The target was an addiction module antidote protein of the HigA family, from an unclassified Novosphingobium. Its binding site was a mostly helical surface with connecting loops, where aromatic and aliphatic side chains lay among acidic ones. The binder was a nanobody (VHH).

Target sequence: MPVSGRRREPMIEPEISLALHPGDWFRTAIVEPYGVDLIELAHHLGFTREHLTALLHGVRPLDHVSAVRLEEAFGVSSEWLLRMQESFDLAQAGQRG

Starting nanobody: QVQLVESGGGLVQAGGSLRLSCAASGFTSSKLIVHWYRQAPGKEREWVAAILTLSGETHYADSVKGRFTISRDNAKNTVYLQMNSLKPEDTAVYYCNVLEFLPSGRIEPYWGQGTQVTVSA

This is the structural model for those sequences.
Amino acid sequence: MPVSGRRREPMIEPEISLALHPGDWFRTAIVEPYGVDLIELAHHLGFTREHLTALLHGVRPLDHVSAVRLEEAFGVSSEWLLRMQESFDLAQAGQRG
Amino acid sequence: QVQLVESGGGLVQAGGSLRLSCAASGFTSSKLIVHWYRQAPGKEREWVAAILTLSGETHYADSVKGRFTISRDNAKNTVYLQMNSLKPEDTAVYYCNVLEFLPSGRIEPYWGQGTQVTVSA
């Protein structure tokens, strides 16, 4: 039985795939479930730890070079990742505009 | 110990289909990413498709998207590449590659010996 005195139609959170940063996707889809060591990952990708951490938390954009390295290392589509970054950037610009 | 054996290659006419298999054994972790790569004579090895074994998520190179399907049979520890609408440019040796993610956080790559696919006009 509902006992709350306040009722709004619950907002269904939007599908994350349209606004998801590719680094956040990589973190939640590969790094965390597979238990990847961040030092090993940074070395494997040729990144500093600071660059990798910023990427994995969506603080910096995924650039073309990084997307190609992710594809070469893990077999995820670099074009798909770059489109995800583009979609993220558009969503952020729309929020401002 | 770790062994990857590709099979299912052969000669097929353009427009035809083949199913490749990658049988895996000897891994100590179930946390794997399985890829197919291919290499035509005189060309660099090219990534084709991947499956993330934990989620089942799949990824494809643009050149094969819509024509190839990667899948896994957990019971047989085997990954497949279903190749439809084959073109002469798909002619290559196809390699299975596995990234094993160890509890230590290390990533260990393994490669099979390859299986030849030849698509005639």

All structures were computed, and the effect of each swap was judged from those predictions rather than measured. Residues are numbered sequentially along each chain, not by an antibody convention. The site included target residues W25, I30 and P33 to D37, along with the stretch from E71 to W80. Each mutant was built on, and compared with, the best design up to that point, called the working design.

## Mutant 1: F101→Q

In the nanobody's CDR3, F101 rested against target Y34, V36 and F74. Replacing it with glutamine was predicted to be very harmful, and the starting design was retained. The mutant could not be placed reliably on the target, probably because a flexible polar amide was a poor substitute for a ring among these hydrophobic side chains.

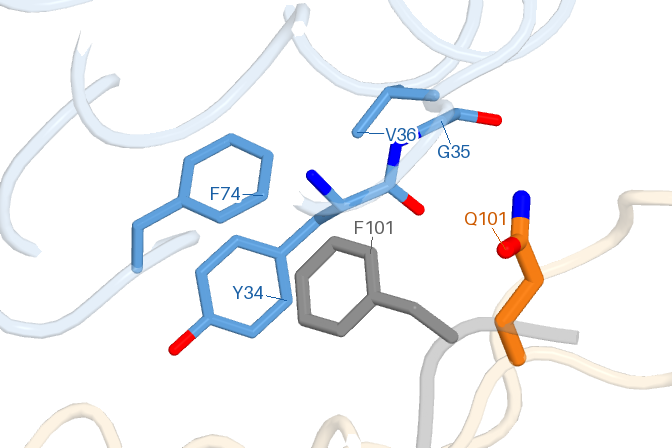
F101→Q laid onto the earlier design's pose, with the old side chain in gray, the new one in orange, and target Y34, G35, V36 and F74 in blue. These views use one predicted model apiece and draw its polar contacts as dashes; only those that persist from model to model count as bonds in the text.

## Mutant 2: L52→Y

L52, in CDR2, touched target I30. Tyrosine here was predicted to be helpful, and this mutant became the working design. Y52 kept the I30 contact, reached target W25 and hydrogen-bonded to the backbone of target F74 and G75. Elsewhere, nanobody Y37 gained a hydrogen bond to the target E72 backbone and nanobody I107 met target V36, while nanobody E57 stopped packing against W25. Tyrosine likely suited the spot by pairing a broad ring with a hydroxyl able to reach the main chain.

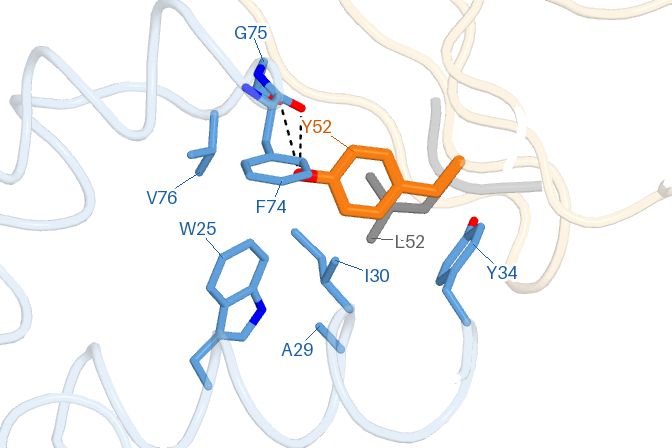
L52→Y with target residues including W25, I30, F74 and G75.

## Mutant 3: G105→K

G105 of CDR3 shared a backbone-to-backbone hydrogen bond with target D37. The prediction for lysine was strongly harmful, so the swap was dropped. That bond disappeared, and K105 only grazed target E40. Other contacts shifted too: nanobody L32 lost its hydrogen bond to target Y34, and Y52 traded target W25 for Y34. Adding a side chain may have disturbed the loop and the seating of the whole nanobody.

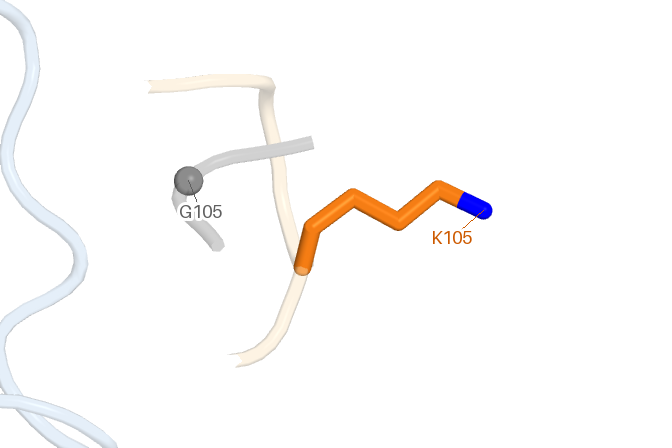
G105→K with the old binder laid onto the new pose and no target residue close enough to be drawn.

## Mutant 4: K31→R

In CDR1, K31 lay against target Y34 and hydrogen-bonded to the backbone of target P33. Arginine was predicted to be harmless but no improvement, and it was not adopted. R31 still leaned on Y34 and bonded to that residue's backbone instead, suggesting that either long, basic side chain could do the job.

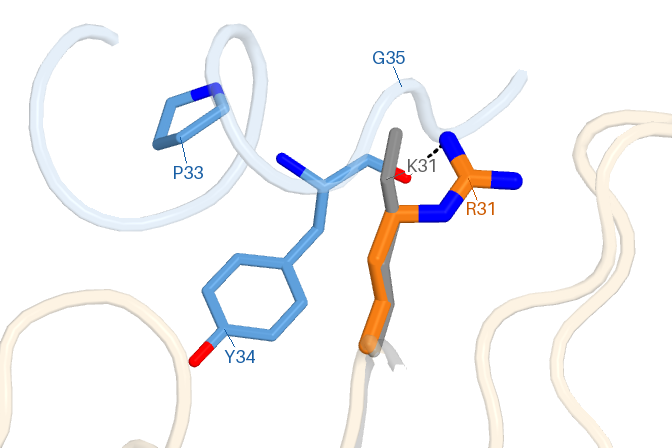
K31→R beside target P33, Y34 and G35.

## Mutant 5: I107→M

CDR3 residue I107 contacted target V36, E40, H44 and F74. The swap to methionine came out as helpful in the prediction and was carried forward. M107 kept those neighbors and added target L41. Its longer, unbranched chain probably reached farther into this patch while remaining nonpolar.

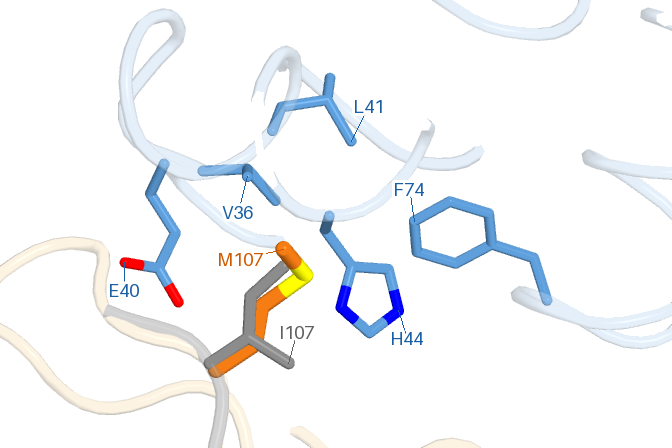
I107→M with target V36, E40, L41, H44 and F74.

## Mutant 6: Y52→L

Nanobody Y52 sat against target W25 and I30 and bonded to the backbone of F74 and G75. A return to leucine was predicted to be very harmful, and tyrosine stayed. L52 touched only target A29, and nanobody M107 lost target L41. New contacts, from nanobody H35 to the target G75 backbone and from nanobody R106 to target E40, apparently could not make up for the missing ring and hydroxyl.

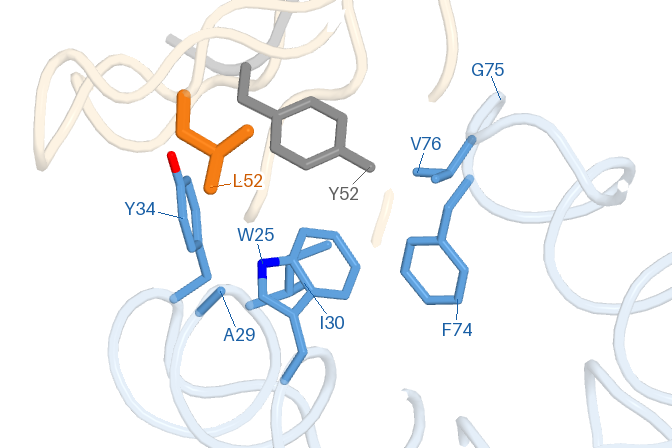
Y52→L with target residues including W25, A29, I30, F74 and G75.

## Mutant 7: G105→K

Nanobody G105, with its backbone bond to target D37, was again swapped for lysine, now in a design carrying M107. The change was predicted to be harmless, without a gain, and glycine was kept. K105 preserved the bond and lay along target G35, V36 and D37. Only position 107 distinguished this sequence from mutant 3, so tolerance of lysine seemed to depend on the surrounding loop, perhaps through survival of the D37 bond.

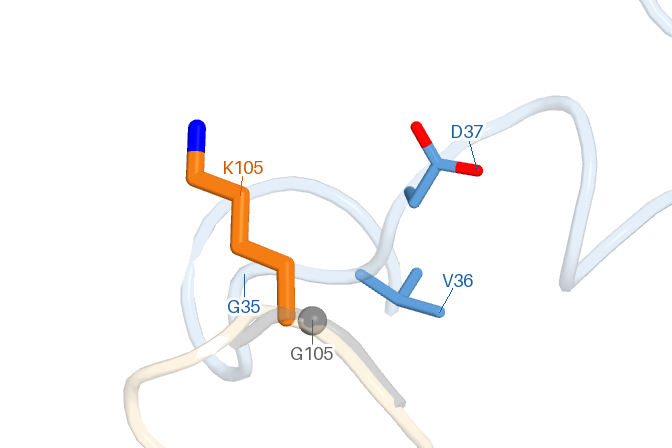
G105→K next to target G35, V36 and D37.

## Mutant 8: Y52→V

Valine replaced nanobody Y52, which had spanned target W25, I30 and the backbone of F74 and G75. Predicted to be highly harmful, the swap was discarded. V52 touched target I30 and Y34 but missed W25 and made no hydrogen bonds. Among other rearrangements, nanobody Y37 lost its bond to target E72. Valine was presumably too short to fill the space.

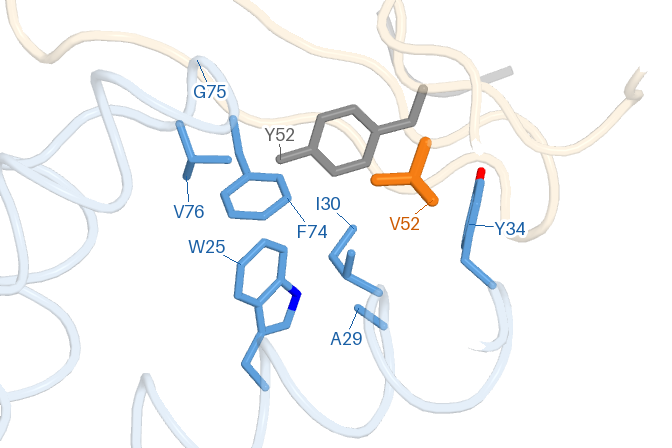
Y52→V with target residues including W25, I30, Y34, F74 and G75.

## Mutant 9: H59→W

H59, in CDR2, nestled against target V76 and W80. Tryptophan was predicted to be very harmful here, and histidine remained. No dependable binding arrangement emerged, so there were no new contacts to explain the result. The larger ring may simply not have fitted.

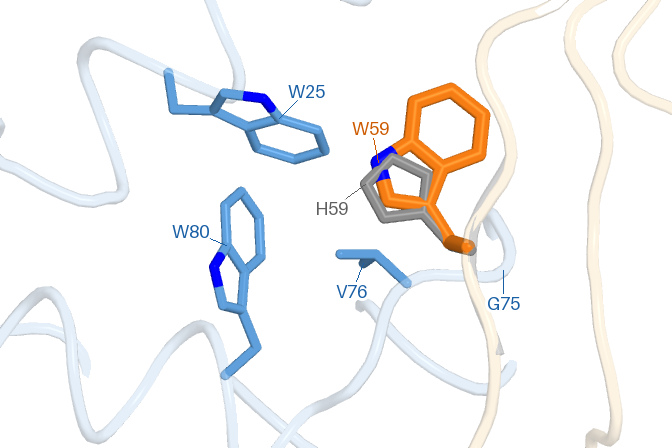
H59→W laid onto the earlier design's pose, with target W25, G75, V76 and W80.

## Mutant 10: H35→M

H35 of CDR1 touched target F74. The prediction marked methionine as helpful, and it joined the working design. M35 contacted both F74 and target G75. The difference in contacts was modest, but a pliable nonpolar chain plausibly matched the surface around the phenylalanine better than a polar imidazole did.

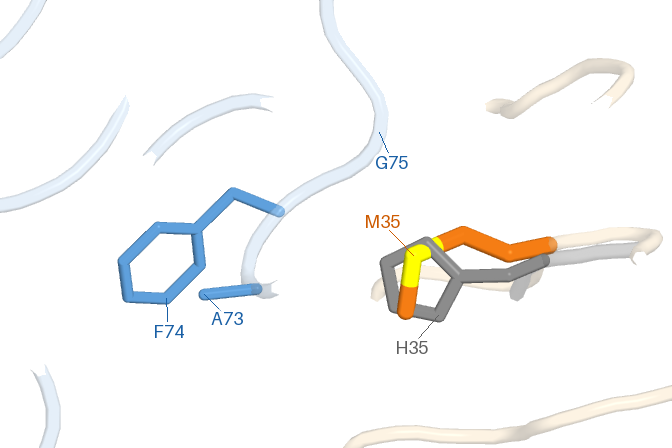
H35→M with target A73, F74 and G75.

## Mutant 11: L32→I

CDR1 residue L32 hydrogen-bonded to target Y34 through its own backbone. Isoleucine left the prediction about level, a harmless swap that was not retained. I32 made only glancing contact with Y34, which suggested that neither this bond nor the exact branching of the side chain was critical.

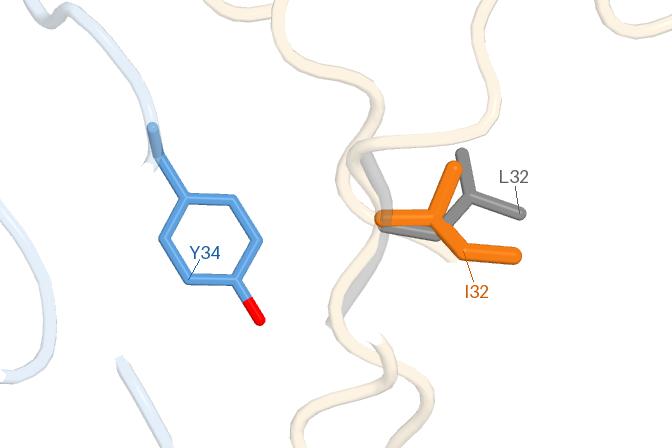
L32→I beside target Y34.

## Mutant 12: Y52→Q

Glutamine took the place of nanobody Y52, the partner of target W25, I30 and the F74 and G75 backbone. This swap was predicted to be harmful and was set aside. Q52 kept only the I30 contact, while nanobody I33 gained target F74 and nanobody L32 lost its bond to target Y34. Although glutamine can form hydrogen bonds, it seemed to lack the reach and flat surface of tyrosine.

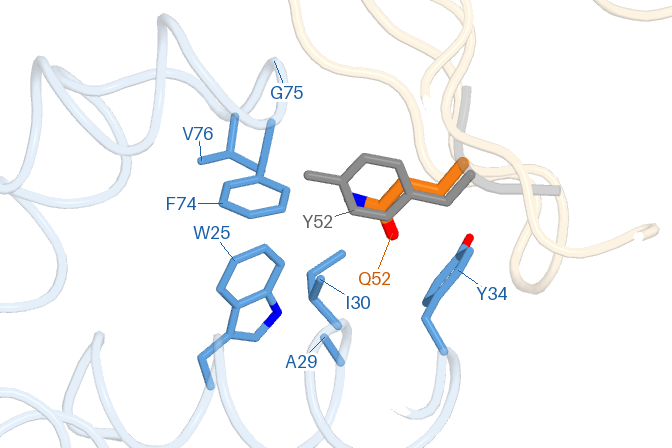
Y52→Q with target residues including W25, I30, Y34, F74 and G75.

## Mutant 13: F101→N

Nanobody F101 still lay among target Y34, V36 and F74 when it was changed to asparagine. The predicted effect was severely harmful, and phenylalanine was kept. N101 reached only Y34, and nanobody M107 lost target L41 and H44. The ring therefore appeared both to cover hydrophobic surface and to help position the rest of CDR3.

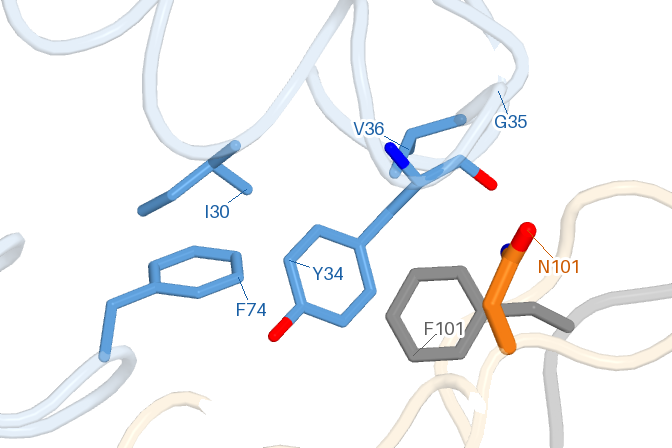
F101→N with target I30, Y34, G35, V36 and F74.

## Mutant 14: Y52→K

Lysine was introduced where nanobody Y52 had met target W25 and I30 and bonded to the main chain at F74 and G75. It was predicted to be very harmful, leaving the working design unchanged. The mutant's placement on the target was uncertain. Losing the ring while bringing a charge into largely nonpolar surroundings was a likely cause.

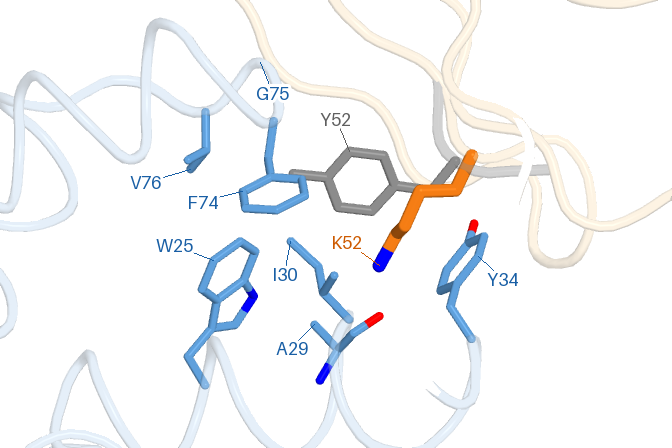
Y52→K laid onto the earlier design's pose, with target residues including W25, I30, F74 and G75.

## Mutant 15: Y52→L

With M35 now in the nanobody, leucine again replaced Y52 and its contacts with target W25, I30, F74 and G75. The reversion was once more predicted to be strongly harmful and was rejected. L52 touched only I30, although nanobody I33 picked up F74 and nanobody H59 picked up W25. The methionines evidently did not make tyrosine dispensable.

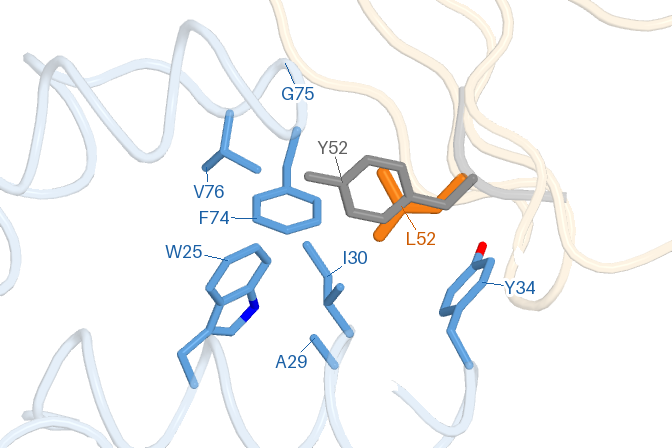
Y52→L with target residues including W25, I30, F74 and G75.

## Mutant 16: I33→G

In CDR1, I33 pressed against target I30 and Y34. Removing its side chain was predicted to be very harmful, so isoleucine stayed. The glycine mutant had no trustworthy modelled position on the target. It probably left a gap in the hydrophobic interface and may also have loosened the backbone.

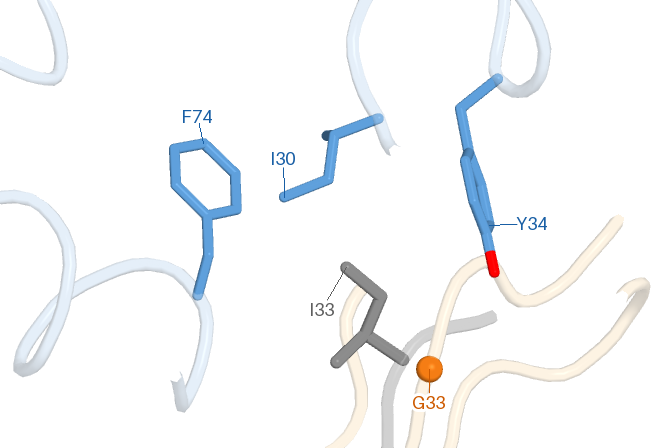
I33→G laid onto the earlier design's pose, with target I30, Y34 and F74.

## The final design

The best design was mutant 10, which combined L52→Y, I107→M and H35→M. It was predicted to be far better than the starting nanobody, and its interface was modelled with confidence.

Final sequence: QVQLVESGGGLVQAGGSLRLSCAASGFTSSKLIVMWYRQAPGKEREWVAAIYTLSGETHYADSVKGRFTISRDNAKNTVYLQMNSLKPEDTAVYYCNVLEFLPSGRMEPYWGQGTQVTVSA

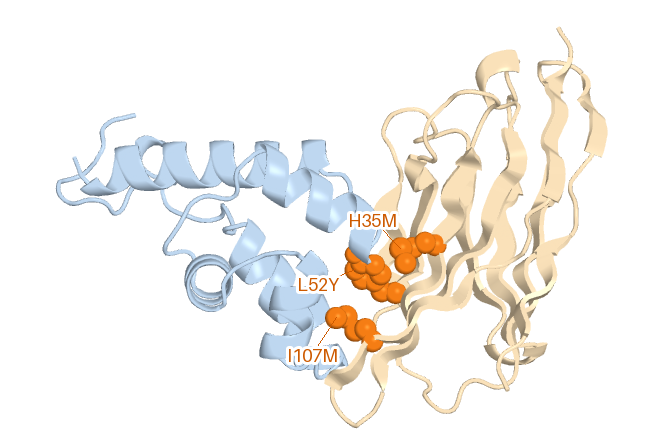
The whole final complex, with the target in pale blue, the binder in pale orange and the side chains that differ from the start as orange spheres.

## What the predictions favored

The predictions favored a binder that covered target W25, I30, Y34, V36 and F74 with nonpolar side chains and hydrogen-bonded to nearby backbone. The clearest preference was for tyrosine at binder position 52, where it outperformed leucine, valine, glutamine and lysine. Phenylalanine was preferred at 101 and isoleucine at 33, while methionine suited 35 and 107, both next to target F74. In the final model, the backbone of binder T53 and L54 also bonded to target Y34, and binder R106 formed a salt bridge with target E40, though no swap tested these positions.

Binder positions 31 and 32 accepted conservative swaps without benefit. Glycine was the safer choice at 105, since lysine was tolerated only in the design with M107, where the backbone bond to target D37 survived. The changes to avoid were polar amides at 101, loss of the side chain at 33, tryptophan at 59, and smaller or charged replacements for the tyrosine at 52.